# Shaping a nanobody against a WGR domain-containing protein

The target is a WGR domain-containing protein from Sirenicapillariaceae, possibly just one domain of it: MNATITTIRKVTLNFFDPSCNSNKVWIGTVTSDGKFIAEWGRVLEGSHRQSKTKQFPSISQAENELDKKIAEKLGLWLSIHRNR

Our starting binder is a nanobody of 126 residues: QVQLQESGGGLVQAGGSLRLSCAASERTSSIWMMGWFRQGPGKEREFAAAISWDGGDTYYADSVKGRFTISRDNDKNTVYLQMNSLKPDDTAVYYCAAARRRPTGRRPSSEINVYWGQGTQVTVSS

Predicted starting complex, target first:
Amino acid sequence: MNATITTIRKVTLNFFDPSCNSNKVWIGTVTSDGKFIAEWGRVLEGSHRQSKTKQFPSISQAENELDKKIAEKLGLWLSIHRNR
Amino acid sequence: QVQLQESGGGLVQAGGSLRLSCAASERTSSIWMMGWFRQGPGKEREFAAAISWDGGDTYYADSVKGRFTISRDNDKNTVYLQMNSLKPDDTAVYYCAAARRRPTGRRPSSEINVYWGQGTQVTVSS
């Protein structure tokens, strides 16, 4: 039970862009063991998701990375502040 | 689904001004940010300006600070980008964007939907 890795925070960004022919998704996840996991891809090609994982010394640092990545995707650093 | 319609683009000489408008199709309190991104020839789409819906806080990329002003009209679900002292480097397709929280985001998971307009061309000639 106490060794179970759990999701601390998960944010899904769906991008609806008529200048592109497909919708895109980006998913950021922070886990209880301090990992930040990014996944992304086209929604219509759900089997072609890409993924990257970074390990941090603390959950707080992993959440800071999640916030930074959300701001990069939206170009808006403060959007993360309101979700906390 | 939110639809965004940009207007106000065009051709202008360096030093000139343009005002862009972006109207959102829904009157909804769930939109919490709207803003403008731009994509110059051969470049990636980059942030230009944004405004929060709740507090009216404004944010600008360093490259446009002091020259661009974002504002909003809540009654019309519309944001504006006043672009002054335009430079050839400001030439780009300008995209309006809106961010909306989905109702299912009250657990450790949340979902944010980002809607883009089709873009309006701004060309600044020297």
């Amino acid at each position: 039970m106490n060794a179970t890795i759990t999701t601390i925070r998960k944010v899904t960004l769906n991008f609806f862009d008529p200048s592109c022919n497909s919708n895109k998704v980006w998913i950021g996840t922070v886990t209880s063991d301090g990992k930040f996991i990014a996944e992304w891809g086209r929604v219509l090609e759900g089997s072609h998701r890409q993924s990257k994982t970074k390990q941090f010394p603390s959950i707080s640092q992993a959440e800071n990375e999640l916030d930074k990545k959300i701001a990069e995707k939206l170009g808006l650093w403060l959007s993360i502040h309101r979700n906390r | 689904q939110v639809q965004l319609q940009e207007s106000g683009g065009g051709l202008v000489q360096a030093g000139g001004s343009l005002r862009l408008s972006c109207a959102a199709s829904e009157r909804t309190s769930s939109i919490w940010m709207m803003g403008w991104f731009r994509q110059g020839p051969g470049k990636e789409r980059e942030f230009a300006a944004a405004i929060s819906w709740d507090g009216g806080d404004t944010y600008y990329a360093d490259s446009v600070k002091g020259r661009f002003t974002i504002s909003r009209d809540n009654d019309k679900n519309t944001v504006y980008l006043q672009m002054n002292s335009l430079k050839p480097d400001d030439t780009a397709v300008y995209y309006c964007a809106a961010a909306r929280r989905r109702p299912t985001g009250r657990r450790p998971s949340s979902e944010i939907n980002v809607y883009w307009g089709q873009g309006t061309q701004v060309t600044v000639s020297s």

Let's look at the site. The nanobody's CDR3 runs alongside a target strand, pairing backbone to backbone from Lys10 to Phe16. Its CDR1, CDR2 and framework rest against the target's Leu74, Gly75 and Leu76, while its Arg45 makes a salt bridge to the target's Asp17. Numbering is sequential along each chain and follows no antibody scheme.

Every structure here is a model, and every verdict on binding is computed rather than measured. Each round mutates the parent, the best design so far. Mutations are always in the nanobody, and the residues they contact are the target's.

## Round 1: Met33Pro/Arg101Leu/Val114Ala

Met33 in CDR1 rests on Leu76. In CDR3, Arg101 has no steady partner, while Val114 pairs with the backbone of Asn14 and Phe16 and packs against Phe15.

Predicted affinity is far lower, and we keep the starting design. The variant cannot be placed on the target with confidence. Proline may distort CDR1, and alanine would cover less of Phe15, but we cannot separate the effects.

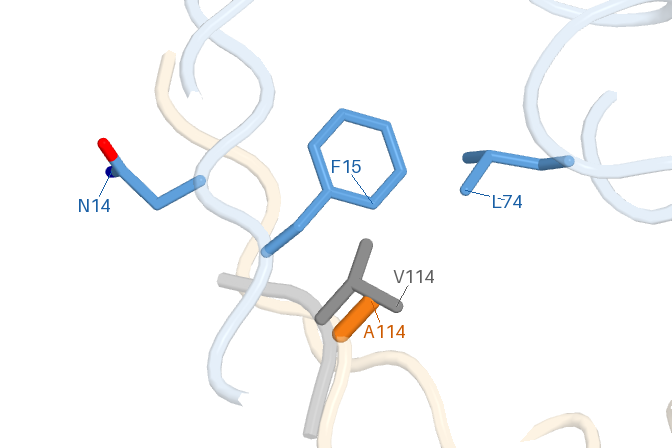
Val114Ala, with the old side chain gray, the new one orange, and the target's Asn14, Phe15 and Leu74 blue. The close-ups each come from a single predicted structure, whose polar contacts are dashed; the text counts only contacts that most of the models share.

## Round 2: Ala99Ile/Ser109Asp/Ser110Glu

All three sit in CDR3. Ala99 makes no lasting contact, Ser109 grazes Lys10, and Ser110 hydrogen-bonds through its backbone to Lys10 and Thr12.

The calculation favors this variant, which becomes the parent. The pose shifts: Ile99 and the framework's Phe37 now pack on Trp77, and the nanobody's Phe47 reaches Ile80. Positions 109 and 110 keep their contacts. Covering Trp77 plausibly helps, as might acidic residues near Arg9 and Lys10, though no mutation is tested alone.

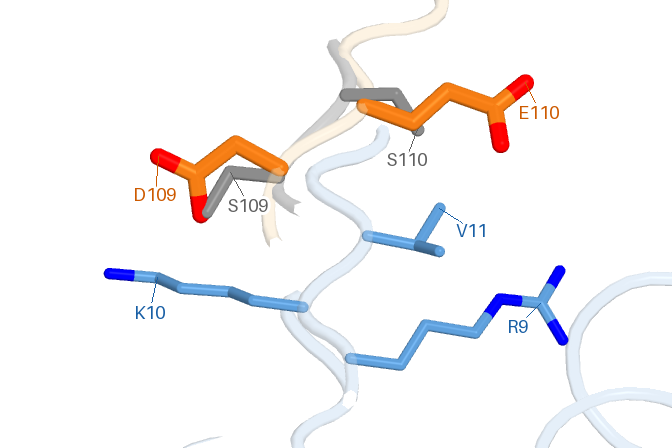
Ser110Glu and Ser109Asp beside the target's Arg9, Lys10 and Val11.

## Round 3: Ile99Trp/Ile112Gly

Ile99 lies against Trp77. Ile112, also in CDR3, pairs with the backbone of Thr12 and Asn14 while its side chain meets Leu13 and Leu74.

Predicted binding is sharply reduced, so the parent stays. No reliable pose emerges. Glycine removes a hydrophobic side chain and tends to loosen a strand, and tryptophan may be too bulky beside Trp77.

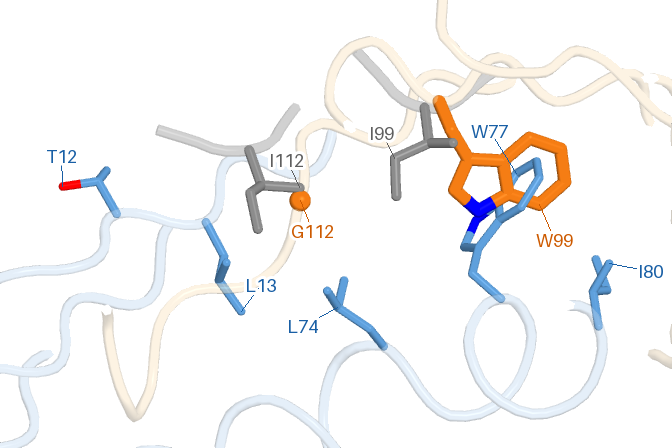
Ile112Gly and Ile99Trp laid onto the parent's pose, near the target's Thr12, Leu13, Leu74, Trp77 and Ile80.

## Round 4: Trp32Phe/Ile99Ala/Glu110Ser

Trp32 in CDR1 touches His81. The other mutations restore starting residues where Ile99 meets Trp77 and Glu110 pairs with Lys10 and Thr12.

This set is strongly disfavored by the calculation and is dropped. Ser110 keeps the backbone bonds, but neither Phe32 nor Ala99 holds a steady contact, and the nanobody's Phe47 and Tyr59 leave Ile80. Lost hydrophobic packing is a likely cause.

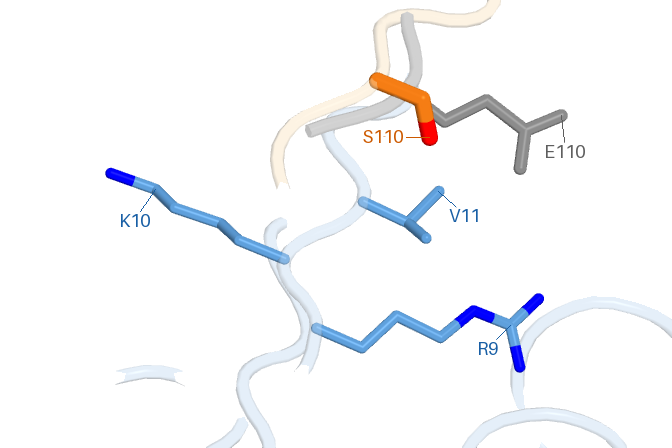
Glu110Ser alongside the target's Arg9, Lys10 and Val11.

## Round 5: Pro108Leu/Asn113Ile

In CDR3, Pro108 touches Thr7 and makes a backbone bond to Lys10. Asn113 hydrogen-bonds to Asn14 and leans on Phe16.

Predicted affinity falls, and the parent stands. Leu108 only brushes Ile8, Arg9 and Lys10. Ile113 packs against Asn14, but its side chain cannot hydrogen-bond. Either loss could matter, despite new bonds from the nanobody's Arg106 and Asp109 to the target backbone.

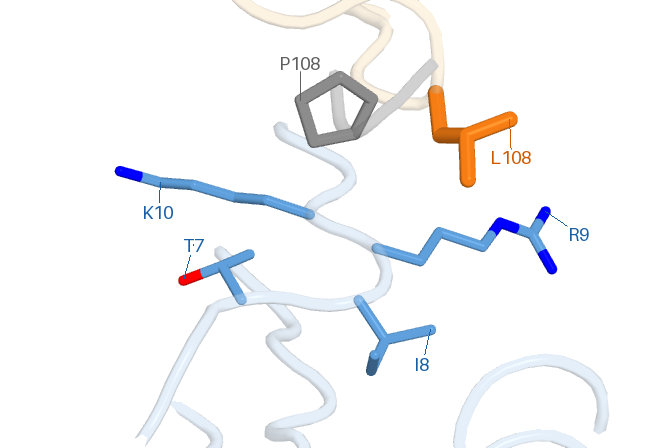
Pro108Leu near the target's Thr7, Ile8, Arg9 and Lys10.

## Round 6: Tyr115Leu

Here we have a single mutation, at the end of CDR3, where Tyr115 packs against Phe16.

With leucine, predicted binding is reduced, so tyrosine stays. Leu115 still reaches Phe16, which suggests that contact alone is not enough: a flat aromatic ring probably fits the phenylalanine better than a branched aliphatic chain.

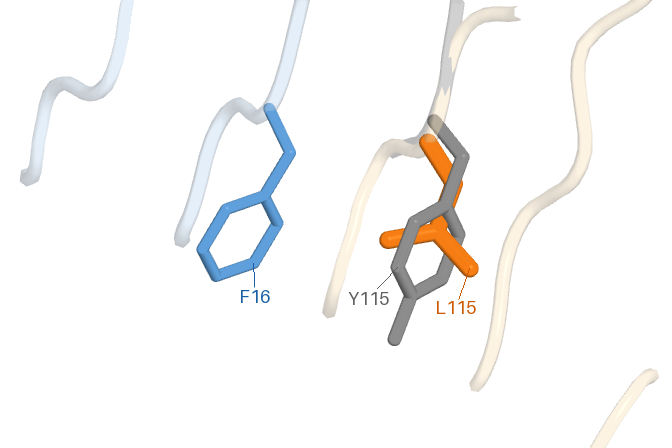
Tyr115Leu against the target's Phe16.

## Round 7: Met33Arg

In the parent's pose, Met33 of CDR1 touches Trp77, Ile80 and His81.

Predicted affinity is higher, and Arg33 is carried forward. It packs only on Trp77. Elsewhere, the nanobody's Trp32 leaves His81 and its Tyr95 gains Ser19. The contacts alone do not explain the gain, though arginine's positive charge may interact well with the indole ring.

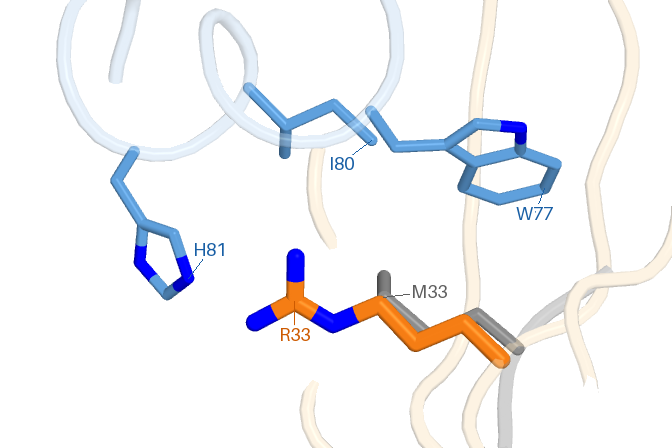
Met33Arg with the target's Trp77, Ile80 and His81.

## Round 8: Tyr59Phe/Val114Glu

Tyr59 in CDR2 rests on Ile80 and Arg84. Val114 pairs with the strand, its side chain touching Phe15 and Trp77.

The calculation disfavors the pair by a wide margin, and we keep the parent. Phe59 touches Ile80, His81 and Arg82. Glu114 retains the pairing and Phe15, and even hydrogen-bonds to Trp77. That bond may not repay the cost of putting a charge among aromatic rings, although the lost tyrosine hydroxyl could also contribute.

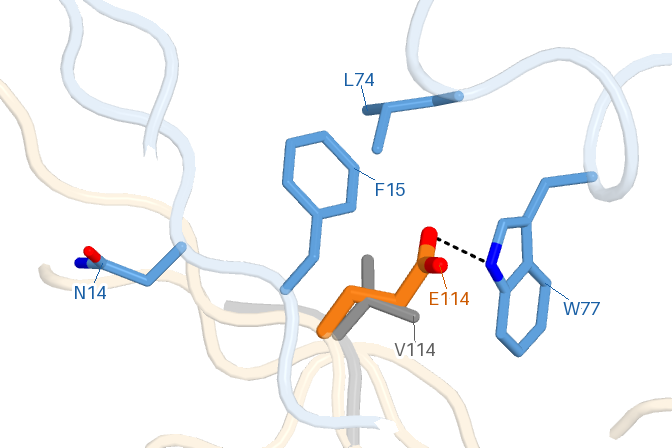
Val114Glu among the target's Asn14, Phe15, Leu74 and Trp77.

## Round 9: Gly35Thr/Ile99Asn/Asp109Tyr

Gly35 in CDR1 just reaches Trp77, Ile99 packs on Leu74 and Trp77, and Asp109 grazes Lys10.

Predicted affinity drops steeply, so none of these is kept. The pose moves. Tyr109 packs on Lys10, but Thr35 has no steady partner, Asn99 hardly reaches Leu74, and the nanobody's Arg33 loses Trp77. A polar residue at 99 probably suits this hydrophobic patch poorly.

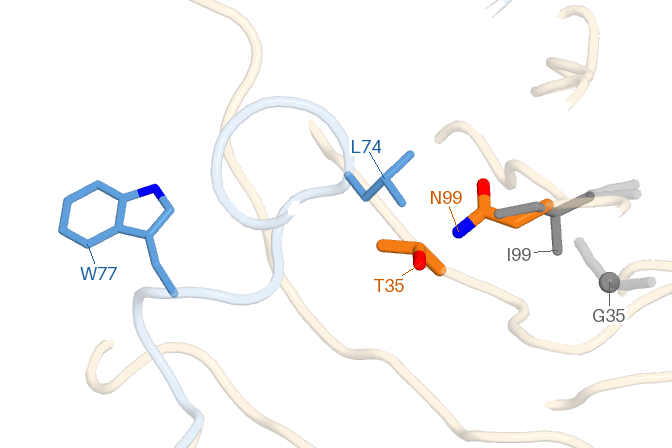
Ile99Asn and Gly35Thr near the target's Leu74 and Trp77.

## Round 10: Arg100Glu/Pro108Lys

Within CDR3, Arg100 has no steady contact, and Pro108 now only skims the stretch from Thr7 to Lys10.

Predicted binding is improved, giving us a new parent. Lys108 packs on Arg9 and hydrogen-bonds to it through the backbone. The nanobody's Asp109 gains Arg9 and a bond to Lys10's backbone, and its Glu110 gains Val11. This end of the pairing appears better seated. Glu100 finds no steady partner, but could still contribute through charge.

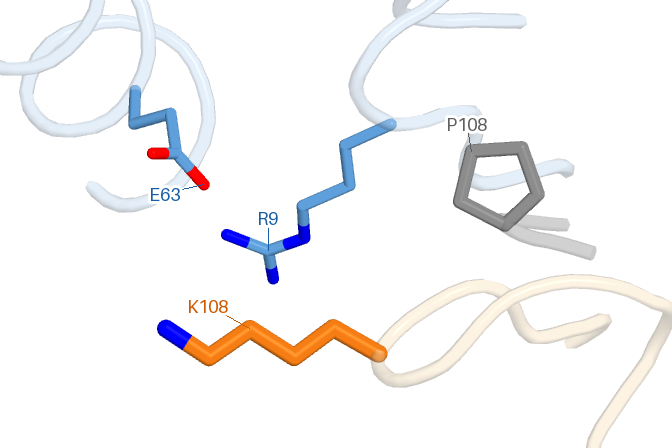
Pro108Lys near the target's Arg9 and Glu63, with the old binder laid onto the new pose.

## Round 11: Gly35Phe/Ile112Arg/Tyr115Met

Gly35 sits at the edge of Trp77, Ile112 pairs with the strand and touches Leu13 and Leu74, and Tyr115 covers Phe16.

The combination is heavily disfavored by the calculation, and the parent remains. We get no trustworthy pose to inspect. Plausibly, phenylalanine crowds Trp77, arginine brings charge between leucines, and methionine lacks the ring that suits Phe16.

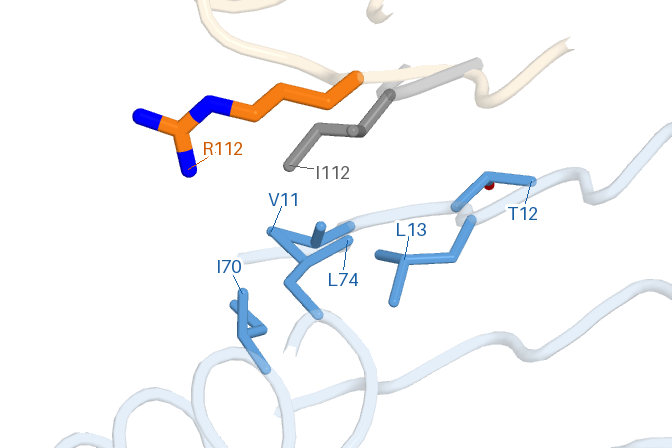
Ile112Arg laid onto the parent's pose, near the target's Val11, Thr12, Leu13, Ile70 and Leu74.

## Round 12: Ala97Asn

Ala97, at the base of CDR3, packs against Trp77.

Predicted binding is essentially unchanged, and we stay with alanine. Asn97 makes no steady contact, the nanobody's Phe37 loses Trp77, and its Ile112 trades Leu74 for Val11. Apparently not every contact around Trp77 is essential.

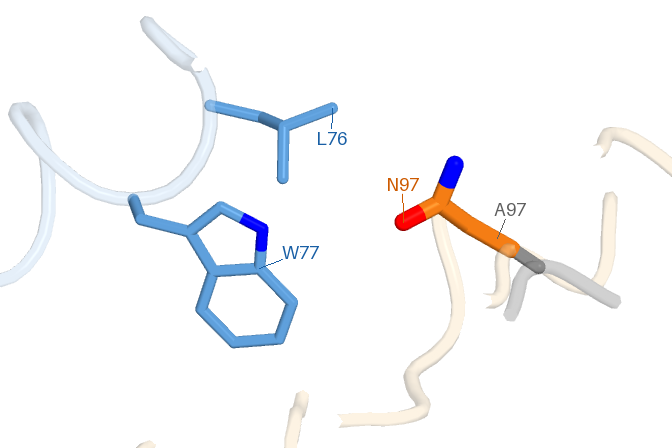
Ala97Asn beside the target's Leu76 and Trp77.

## Round 13: Arg106Lys

Arg106 in CDR3 touches Thr7, and this swap preserves its charge.

Predicted affinity is about level, so the parent is retained. Lys106 has no steady partner, and the nanobody's Lys108 loses its bond to Arg9, while its Arg33 gains one to Trp77's backbone. These changes may offset each other, or simply matter little.

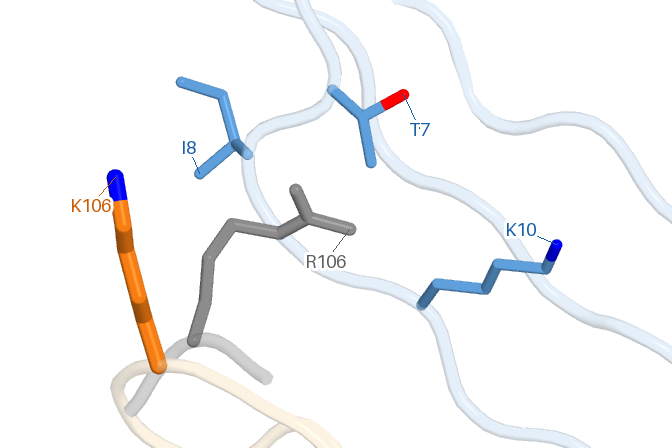
Arg106Lys near the target's Thr7, Ile8 and Lys10.

## Round 14: Ile112Thr

Now position 112 changes alone. Its isoleucine pairs with Thr12 and Asn14 and packs against Leu13 and Leu74.

Threonine gives lower predicted affinity and is set aside. It keeps all those contacts, so the difference probably lies in their quality. Threonine is also beta-branched, but it is smaller and brings a hydroxyl to a hydrophobic spot.

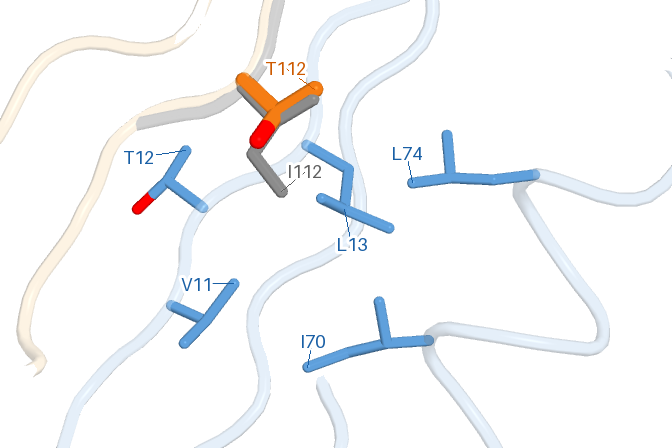
Ile112Thr among the target's Val11, Thr12, Leu13, Ile70 and Leu74.

## Round 15: Thr58Asn/Asn113Ile

Thr58 in CDR2 has no steady contact, while Asn113 bonds to Asn14 and touches Phe16.

The calculation disfavors this pair, and the parent holds. Asn58 stays clear of the target. Ile113 packs on Asn14 and Phe16 without the hydrogen bond, and a new salt bridge from the nanobody's Lys108 to Glu63 does not compensate. As in round 5, the missing bond is a suspect.

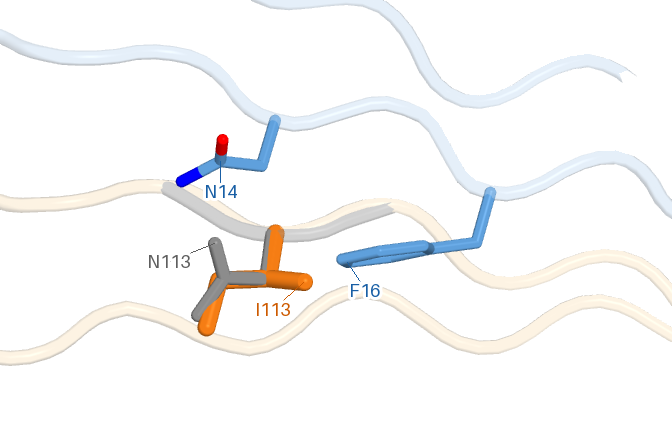
Asn113Ile facing the target's Asn14 and Phe16.

## Round 16: Thr58Ala/Tyr59Phe/Asn113Leu

Thr58 is without a partner, Tyr59 now rests on Ile80 and Arg82, and Asn113 engages Asn14 and Phe16.

We see reduced predicted binding and keep the parent. Ala58 makes no steady contact, and Phe59 moves to His81. Leu113 touches both former partners but lacks the bond to Asn14, again suggesting a polar role for this position. The nanobody's Lys108 also exchanges its Arg9 bond for a salt bridge with Glu63.

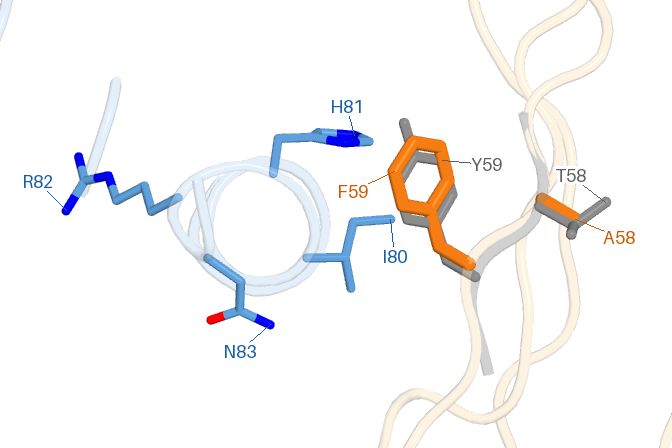
Tyr59Phe and Thr58Ala near the target's Ile80, His81, Arg82 and Asn83.

## Round 17: Lys108Glu/Glu110Asn/Asn113Gly

Lys108 holds Arg9, Glu110 pairs with Lys10 and Thr12 and touches Val11, and Asn113 meets Asn14 and Phe16.

Predicted affinity comes out lower, so we leave these behind. Glu108 and Asn110 both make backbone bonds, but the packing on Arg9 and Val11 disappears, and Gly113 scarcely reaches Asn14. Backbone pairing seems to need support from the side chains.

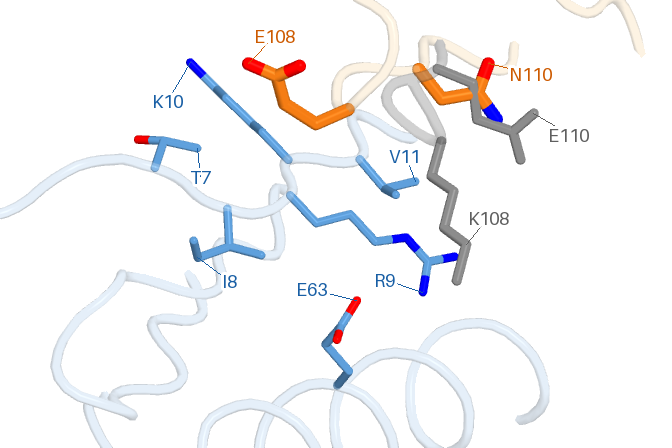
Glu110Asn and Lys108Glu with the target's Thr7 through Val11 and Glu63.

## Round 18: Ile99Leu/Ile112Met/Tyr115Asn

Both isoleucines touch Leu74, with Ile99 also on Trp77 and Ile112 on Leu13. Tyr115 lies against Phe16.

This variant is disfavored by the calculation and is not adopted. Leu99 keeps Trp77 and Met112 keeps Leu13 and the pairing, but both lose Leu74, and Asn115 only brushes Phe16. Shape may matter as well as hydrophobicity, although losing the ring at 115 could explain the result by itself.

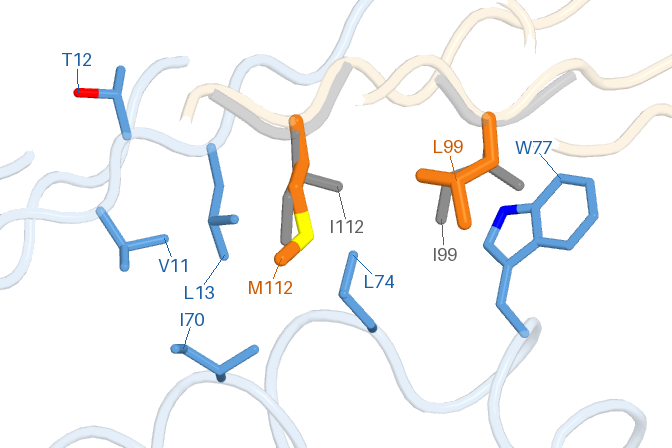
Ile112Met and Ile99Leu among the target's Val11, Thr12, Leu13, Ile70, Leu74 and Trp77.

## What this target wants

The best design is the parent from round 10. It carries Met33Arg/Ala99Ile/Arg100Glu/Pro108Lys/Ser109Asp/Ser110Glu, with a confidently modelled interface and much higher predicted affinity than the start.

Its sequence is: QVQLQESGGGLVQAGGSLRLSCAASERTSSIWRMGWFRQGPGKEREFAAAISWDGGDTYYADSVKGRFTISRDNDKNTVYLQMNSLKPDDTAVYYCAAIERRPTGRRKDEEINVYWGQGTQVTVSS

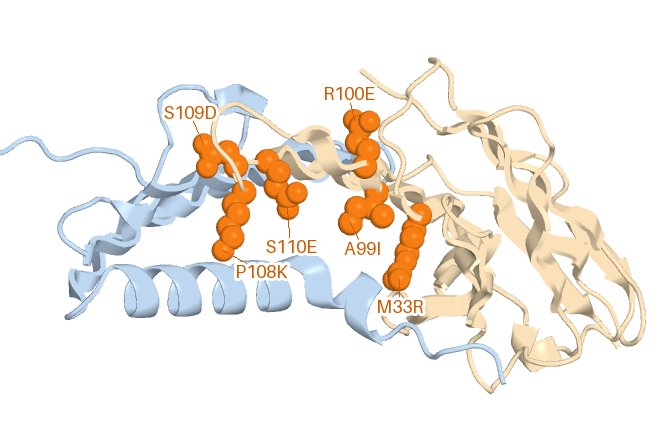
The whole final complex, with the target pale blue, the nanobody pale orange, and side chains that differ from the start as orange spheres.

The predictions favor a CDR3 that pairs with the target's strand from Lys10 to Phe16, with side chains matched to their surroundings. That means hydrophobic, beta-branched residues at 112 and 114 against the target's Leu13, Leu74 and Phe15, an aromatic ring at 115 against Phe16, and probably a hydrogen-bonding asparagine at 113 for Asn14. Lys108, Asp109 and Glu110 suit the stretch from Arg9 to Thr12, though each arrived with other mutations.

Around the target's Trp77, the predictions favor the nanobody's Arg33 and Ile99, with its Phe37 alongside and its Phe47 and Tyr59 on Ile80. The salt bridge from the nanobody's Arg45 to Asp17 persists but is never tested. Positions 97 and 106 each tolerate the substitution tried.

The predictions argue against shrinking the nanobody's Ile112 or making it polar, and against losing the ring at 115. More tentatively, since these changes come in combinations, they argue against a charge at 114, a small, polar or very bulky residue at 99, a side chain at 35, and giving up the hydrogen bond at 113.